Engineer: The target is the endoribonuclease YoeB. What is its site like?

Analyst: It spans an acidic helix, strands bearing both hydrophobic and basic side chains, and neighboring loops.

Engineer: Here is the target sequence: MKTVFSEEGWEDYTSWAESDRKVVKRINRLVKEIKSEPFTGIGKPEPLKGPLSGWWSRRIDDEHRLVYRVRDDVLGIIQAHGHYGG

The starting binder is this nanobody: EVQLVESGGGLVQPGGSLRLSCAASGFTFSSYFMSWVRQAPGKGLEWIGRISYRGRTRYNPSLESLVTISRDNSKNTLYLQMNSLRAEDTATYYCARIVFTLSDSRILTIMDVWGQGTTVTVSS

Here is the predicted structure of the unmutated complex.
Amino acid sequence: MKTVFSEEGWEDYTSWAESDRKVVKRINRLVKEIKSEPFTGIGKPEPLKGPLSGWWSRRIDDEHRLVYRVRDDVLGIIQAHGHYGG
Amino acid sequence: EVQLVESGGGLVQPGGSLRLSCAASGFTFSSYFMSWVRQAPGKGLEWIGRISYRGRTRYNPSLESLVTISRDNSKNTLYLQMNSLRAEDTATYYCARIVFTLSDSRILTIMDVWGQGTTVTVSS
């Protein structure tokens, strides 16, 4: 399964590599789990609604979410920092 | 109904500055990425930049030194600050709402709702 990042998702991910390696390790674990089981598993996977309909979230920690979509054997990531929406 | 209304356009001298506003209504503004786009007379659309829900920005590299995008989620308002304006910055300026999708192994941005635009004229 191929992984693609939006510009913002990539900036979130690479910023963690510079500030907190434990968060990067957690994100990498979530990505591995998603590629095996896209909609069940660690991090309380939840489907999103409204502007993010078709996208899912998993918890990185209490504060941060991985926002992703799986389609046609591709994993897309648009966010890896903070909550989604306001 | 979902609406975006731009304002703050007008006549400005070369070298001047101007701040445009985009008032949003009919949707949860704080949950959307937003963008600015412009169209000079007789030309195609030129993307200016976008801003995330929490204020992270990304700009057209050719305009990055001239513009600043910001938002105030408490006022449902998007802003475009423009500095050191030149005659070639004469255009109609639009705000647009962004949604993301995944198609053909790519993350695509779709500008699904646009405002009617505000016109900026840079002239002596």

Analyst: Numbering runs sequentially along each chain, with no antibody scheme, and every replacement is in the binder. All structures and effects on binding are computed, so they are plausible estimates rather than measurements.

Engineer: What happens with arginine 50 to lysine and threonine 101 to glycine?

Analyst: The variant is predicted to bind about as tightly as the start, which remains the parent sequence. In CDR2, Lys50 keeps the salt bridge to target Glu8 and adds one to Glu7. In CDR3, Leu102 and Ile107 lose packing against target Arg71 and Trp55, respectively, so gains and losses may cancel.

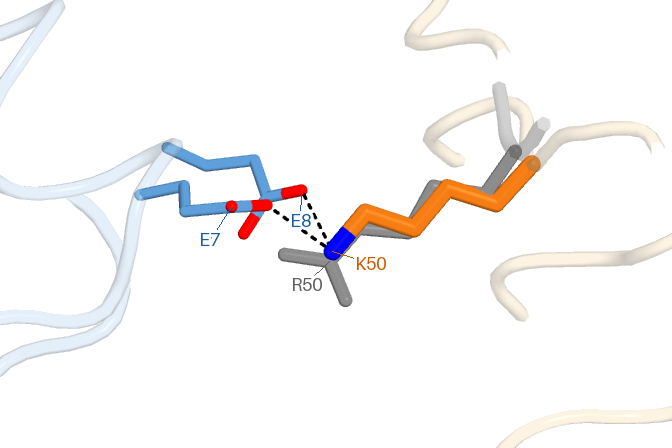
Arginine 50 to lysine, with the old side chain gray, the new one orange, and target Glu7 and Glu8 blue. Throughout, dashed lines are the polar contacts of just the one model drawn; the discussion ignores those that don't recur across predictions.

Engineer: And serine 31 to glutamate?

Analyst: Predicted binding is essentially unchanged. In CDR1, Glu31 rests against target Pro51, which serine only grazes, and binder Ser30 gains contact with target Gly86. This added loop contact seems to count for little, and the parent sequence stays.

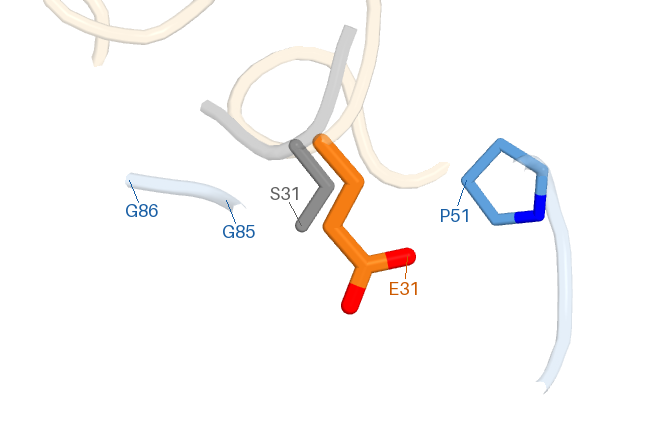
Serine 31 to glutamate, beside target Pro51, Gly85 and Gly86.

Engineer: Tyrosine 53 to phenylalanine, with serine 105 to glycine?

Analyst: This pair is predicted to bind more weakly. Position 53 in CDR2 trades target Gly85 for Leu52, Gln79 and Tyr84, while binder Ile107 loses target Trp55. Either the missing hydroxyl or a more flexible CDR3 could be responsible.

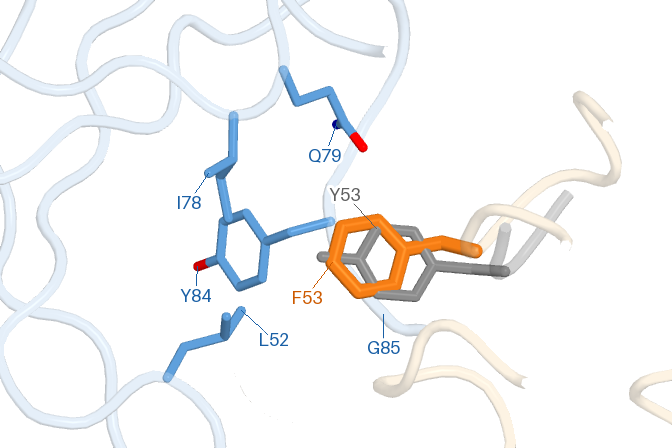
Tyrosine 53 to phenylalanine, among target Leu52, Gln79, Tyr84 and Gly85.

Engineer: What about serine 31 to glutamate with threonine 101 to aspartate?

Analyst: Binding is predicted to stay about level, so neither is kept. Asp101 forms salt bridges with target Arg69 and Arg71, which threonine hardly reaches, but binder Ile107 loses target Trp55. The cost of stripping water from the charges may also offset their attraction.

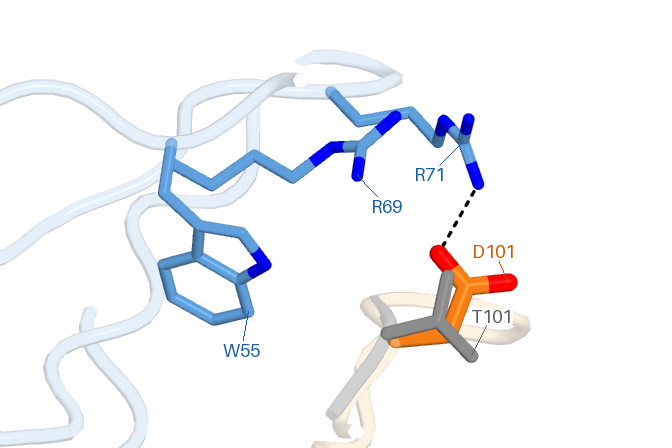
Threonine 101 to aspartate, near target Trp55, Arg69 and Arg71.

Engineer: And serine 31 to glutamate with phenylalanine 100 to leucine?

Analyst: That variant is predicted to bind more tightly and becomes the parent sequence. In CDR3, Leu100 keeps the backbone hydrogen bond to target Trp55 and contact with Ile78, giving up the ring's packing against Trp55. Binder Arg54 gains a salt bridge to target Asp12, contact with Gln79 and a hydrogen bond to the His81 backbone. Since Glu31 alone changes little, the smaller leucine probably makes the difference, perhaps by letting CDR2 settle closer.

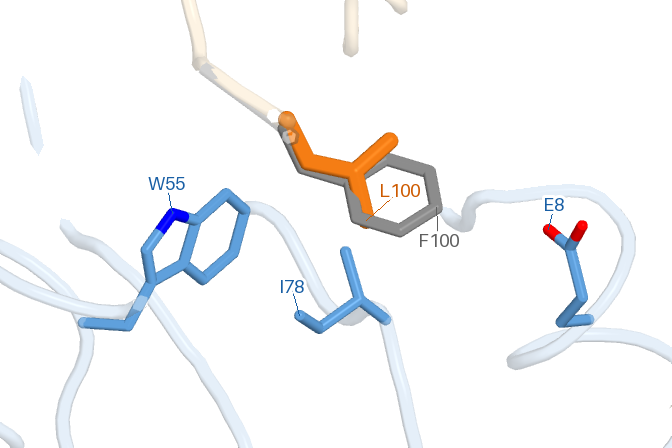
Phenylalanine 100 to leucine, with target Glu8, Trp55 and Ile78.

Engineer: From there, what does leucine 100 to histidine do?

Analyst: The nanobody is predicted to bind far more weakly, with no reliable placement on the target. Leucine lies against target Ile78, and a polar ring probably suits that hydrophobic spot poorly.

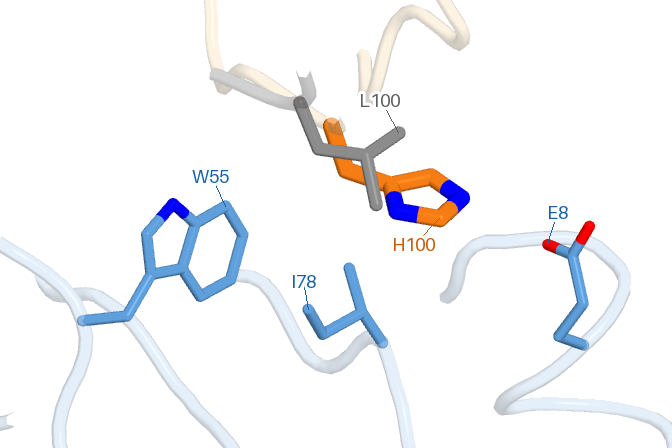
Leucine 100 to histidine, near target Glu8, Trp55 and Ile78.

Engineer: Tyrosine 32 to arginine, plus leucine 100 to phenylalanine?

Analyst: Much weaker binding is predicted, and the new contacts are uncertain. Phe100 gives a defined complex in earlier variants, so suspicion falls on exchanging binder Tyr32, whose ring lies against target Pro51, for a flexible, charged side chain.

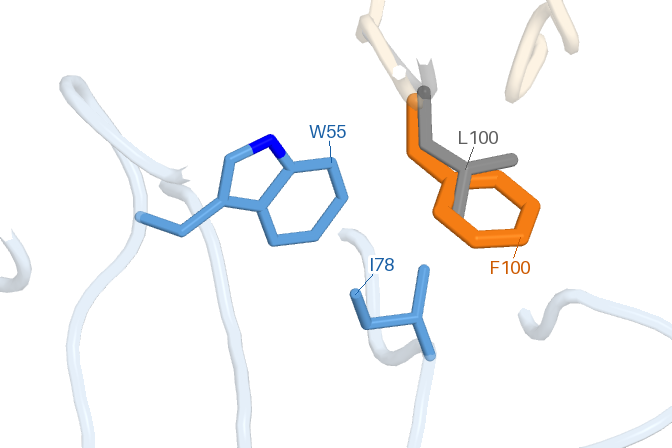
Leucine 100 to phenylalanine, beside target Trp55 and Ile78.

Engineer: How about tyrosine 53 to histidine and leucine 102 to isoleucine?

Analyst: This variant is predicted to bind far more weakly, without a trustworthy structure. In the parent sequence, Tyr53 now hydrogen bonds to target Gln79 and touches Leu52, Tyr84 and Gly85. Binder Leu102 nestles among target Arg69, Arg71, Val74 and Gly76, its backbone hydrogen bonding to Arg71. A smaller ring or different branching could disturb these fits.

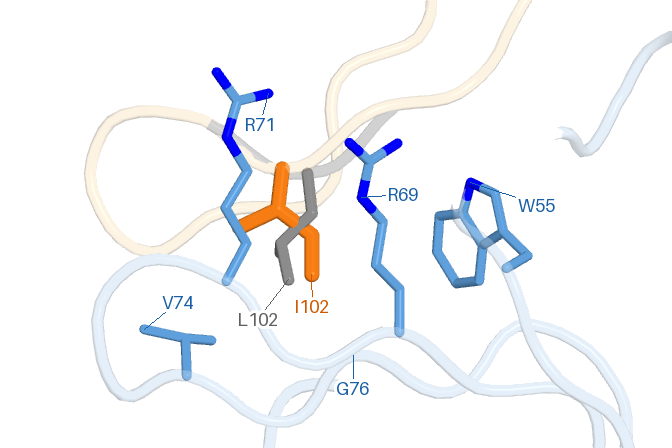
Leucine 102 to isoleucine, among target Arg69, Arg71, Val74 and Gly76.

Engineer: Arginine 58 to histidine, with isoleucine 107 to tyrosine?

Analyst: The prediction is far weaker binding, with no dependable arrangement. In the parent sequence, Arg58 forms a salt bridge with target Glu7, and Ile107 fills a pocket of target Val4, Phe5, Ser6, Trp55, Gly76 and Ile78. Tyrosine may be too bulky there, though losing the arginine could also matter.

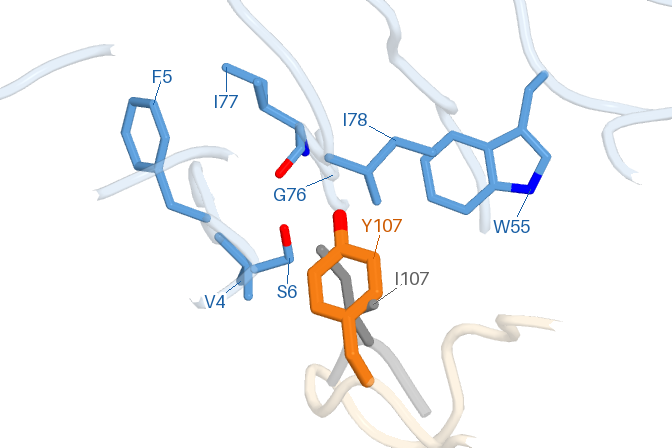
Isoleucine 107 to tyrosine, with target Val4, Phe5, Trp55 and Ile78.

Engineer: What follows from glutamate 31 to serine and isoleucine 107 to aspartate?

Analyst: The pair is predicted to bind much more weakly, and its geometry is unresolved. Ser31 is tolerated in the starting binder, so the likelier cause is aspartate's charge in the target's largely hydrophobic pocket.

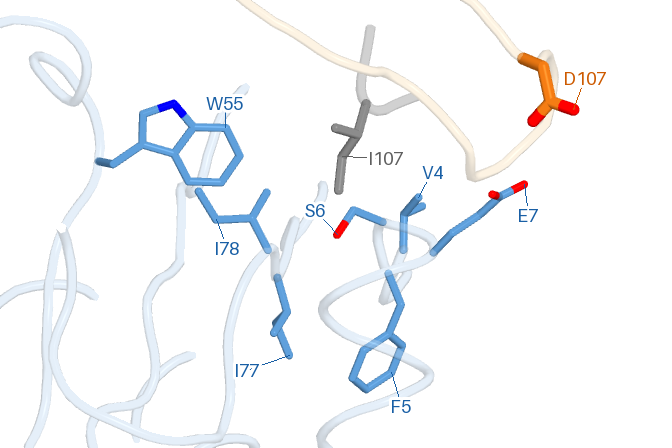
Isoleucine 107 to aspartate, overlaid on the parent sequence's pose, with target Val4, Phe5, Trp55 and Ile78.

Engineer: And serine 52 to alanine with isoleucine 107 to leucine?

Analyst: Binding is again predicted to be far weaker, with no clear docking. Binder Ser52 only brushes target Glu8 but might support the shape of CDR2. Alternatively, the target's pocket may need isoleucine's particular branching; this variant cannot separate the two.

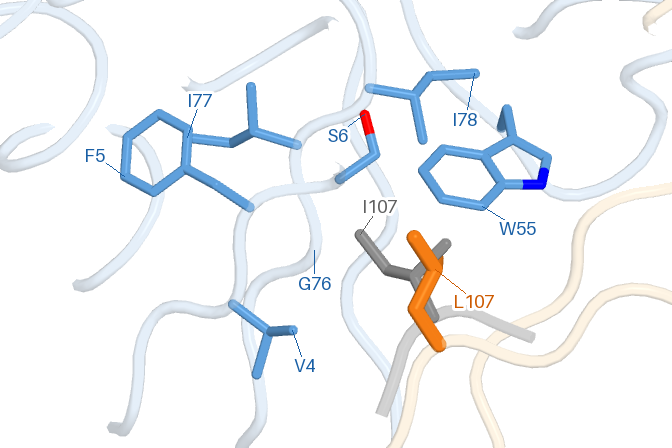
Isoleucine 107 to leucine, among target Val4, Ser6, Trp55 and Ile78.

Engineer: Tyrosine 53 to arginine, together with leucine 100 to phenylalanine?

Analyst: That combination is predicted to bind far more weakly. Arg53 hydrogen bonds to target Gln79 and the Tyr84 backbone but lacks tyrosine's contact with Leu52. Phe100 leans on target Trp55 instead of Ile78, and binder Ile107 loses Trp55. An extra hydrogen bond apparently cannot make up for the lost hydrophobic packing.

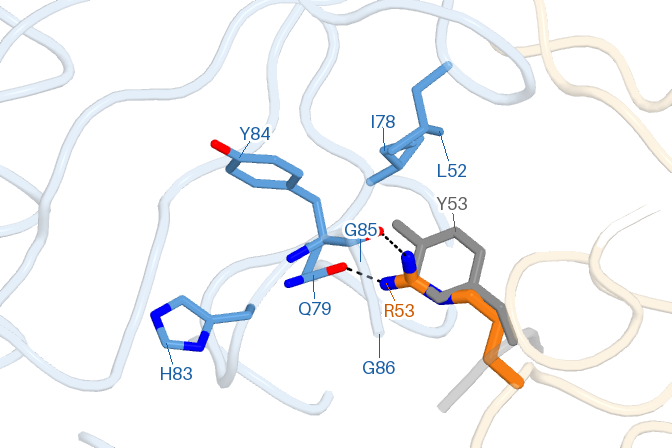
Tyrosine 53 to arginine, near target Leu52, Gln79 and Tyr84.

Engineer: What about serine 52 to threonine and tyrosine 53 to glycine?

Analyst: Far weaker binding is expected, and the binder cannot be placed with confidence. Glycine removes the ring that meets target Leu52 and Tyr84 and may loosen CDR2, while threonine's share is unknown.

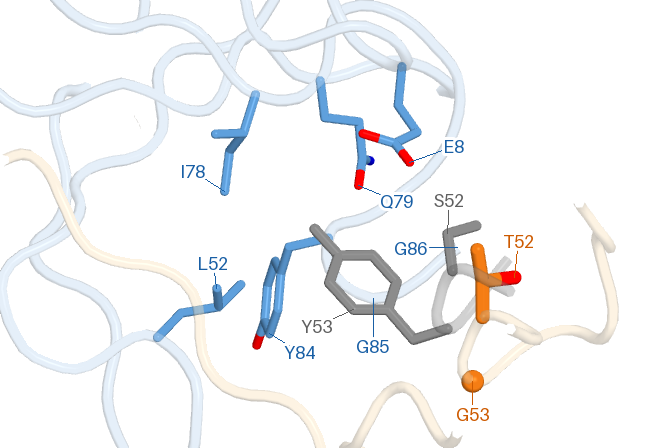
Serine 52 to threonine and tyrosine 53 to glycine, with target Glu8, Leu52, Gln79 and Tyr84.

Engineer: And tyrosine 53 to glutamate alone?

Analyst: It is predicted to bind more weakly. Glu53 still touches target Tyr84 but loses Leu52, Gly85 and the hydrogen bond to Gln79. As a single replacement, it suggests that tyrosine's broad ring and hydroxyl suit this patch better than a carboxylate.

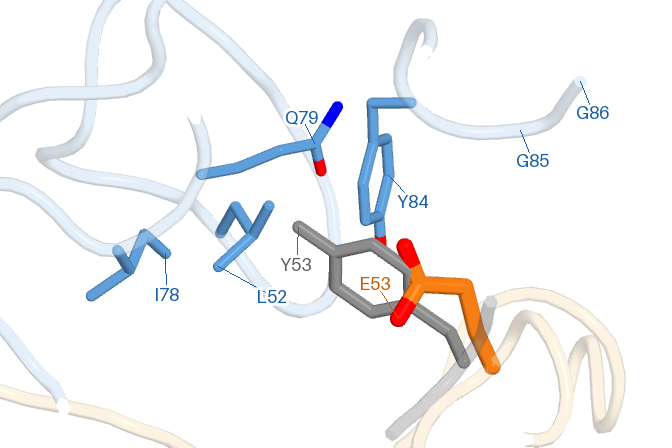
Tyrosine 53 to glutamate, beside target Leu52, Gln79, Tyr84 and Gly85.

Engineer: Tyrosine 53 to arginine, with isoleucine 107 to asparagine?

Analyst: This variant is predicted to bind much more weakly, leaving no reliable contacts to read. It removes the ring beside target Leu52 and offers a polar amide to the pocket around target Val4 and Ile78. Both changes plausibly hurt.

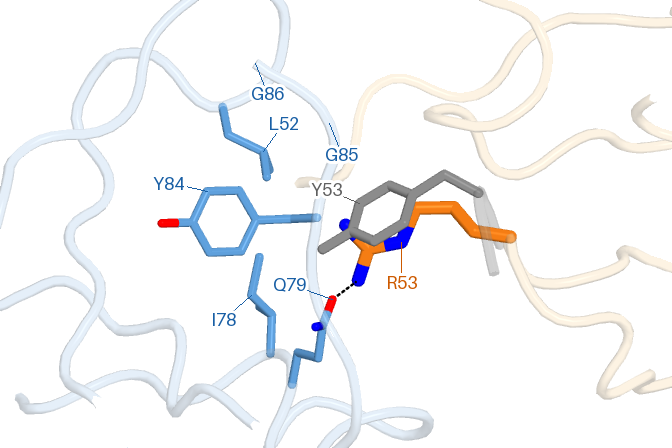
Tyrosine 53 to arginine, with target Leu52, Ile78, Gln79 and Tyr84.

Engineer: How do tyrosine 53 to aspartate and isoleucine 107 to threonine fare?

Analyst: Predicted binding is far weaker, and the complex is poorly defined. Threonine branches like isoleucine but is smaller and polar, so it may underfill the target's pocket. Aspartate probably cannot reproduce tyrosine's packing either.

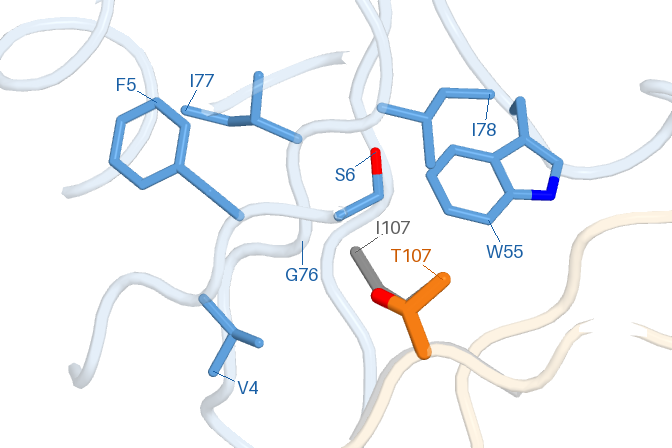
Isoleucine 107 to threonine, near target Val4, Phe5, Trp55 and Ile78.

Engineer: Leucine 100 to tyrosine?

Analyst: With that replacement, the nanobody is predicted to bind far more weakly and has no convincing position. Leucine also fares better than histidine and phenylalanine, which suggests that the space by target Trp55 and Ile78 prefers an aliphatic side chain to a ring, especially a polar one.

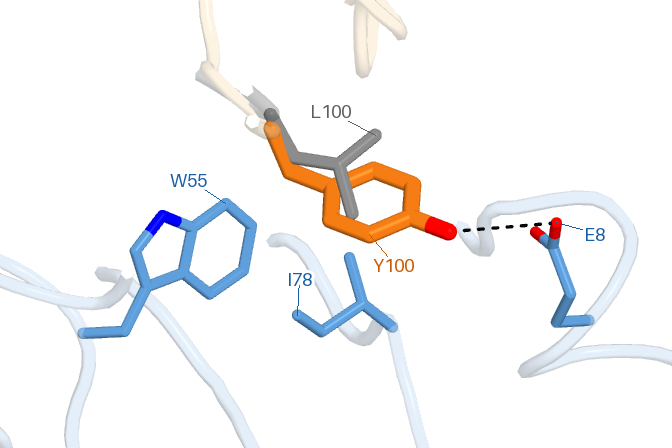
Leucine 100 to tyrosine, beside target Glu8, Trp55 and Ile78.

Engineer: What about arginine 54 to leucine with serine 105 to glutamate?

Analyst: The variant is predicted to bind more tightly, and both replacements enter the parent sequence. Leu54 gives up arginine's links to target Asp12 and His81, lying against Gln79 and Gly82. Where serine merely skims target Val4 and Val74, Glu105 packs against Val74 and Lys2 and forms a salt bridge with that lysine. Binder Tyr53 and Arg56 lose some packing. The gain could come from the new charge pair, leucine's fit, or both.

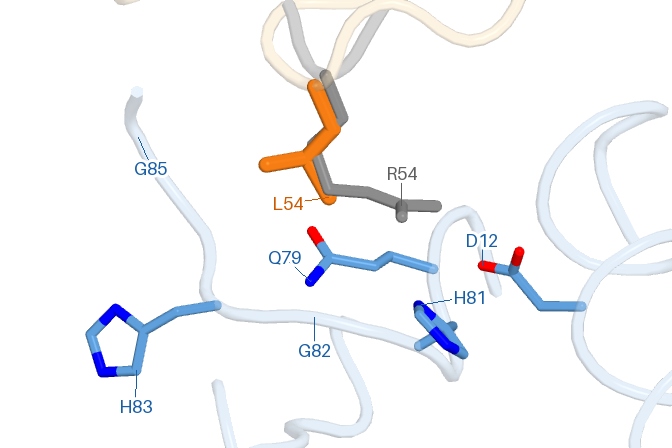
Arginine 54 to leucine, among target Asp12, Gln79, His81 and Gly82.

Engineer: And arginine 58 to tyrosine?

Analyst: Tighter binding is predicted, so this becomes the parent sequence. Tyr58 stays against target Glu7 but loses arginine's salt bridges to Glu7 and Glu11, while binder Arg56 regains packing against target Glu8. These contacts do not readily explain the gain; perhaps a rigid ring is cheaper to desolvate and hold in place.

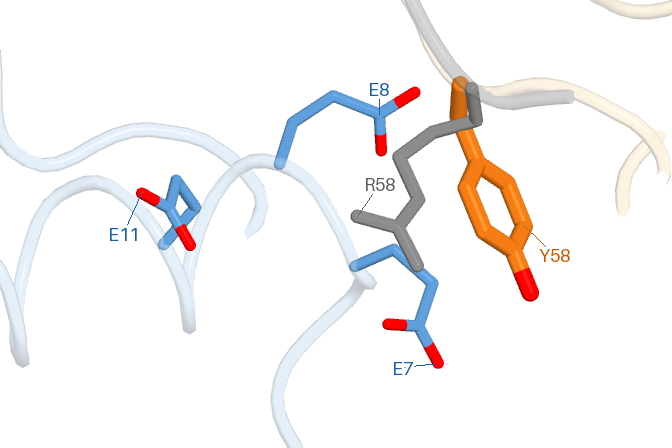
Arginine 58 to tyrosine, with target Glu7, Glu8 and Glu11.

Engineer: Which design is best overall?

Analyst: That last variant, which has a confidently modelled interface and is predicted to bind far more tightly than the start. It carries serine 31 to glutamate, arginine 54 to leucine, arginine 58 to tyrosine, phenylalanine 100 to leucine and serine 105 to glutamate.

Its sequence is: EVQLVESGGGLVQPGGSLRLSCAASGFTFSEYFMSWVRQAPGKGLEWIGRISYLGRTYYNPSLESLVTISRDNSKNTLYLQMNSLRAEDTATYYCARIVLTLSDERILTIMDVWGQGTTVTVSS

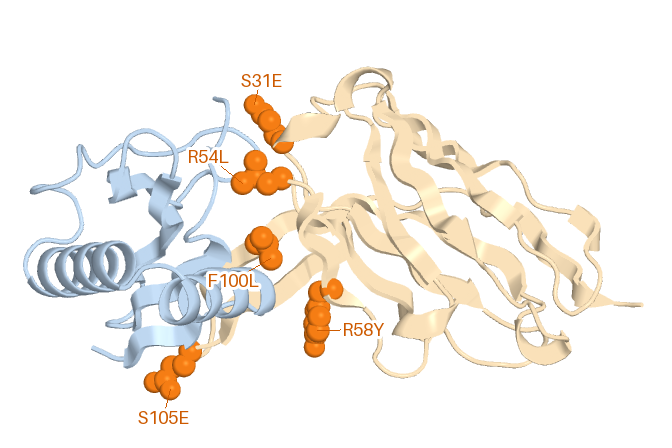
The whole final complex, with the target pale blue, the binder pale orange and side chains that differ from the start as orange spheres.

Engineer: So what does this target want from a binder?

Analyst: The predictions favor an aliphatic CDR3 core: Leu100 against target Trp55 and Ile78, Leu102 by target Val74 and Gly76, and Ile107 in the pocket around target Val4. Only position 100 is varied alone, so the other two preferences are less certain. In CDR2, they favor Tyr53, whose ring and hydroxyl meet target Leu52, Tyr84 and Gln79.

Around that core, binder Arg50 and Arg56 pair with target Glu8 and Asp12, and binder Tyr32 covers target Pro51. Tyrosine is preferred to arginine at position 58, and hydrophobic Leu54 is favored jointly with acidic Glu105, which faces target Lys2.

The predictions argue against rings at position 100, against changing the size, shape or polarity of Ile107, and against giving up Tyr53. Extra salt bridges alone are no dependable route to tighter predicted binding, especially when hydrophobic packing is lost alongside them.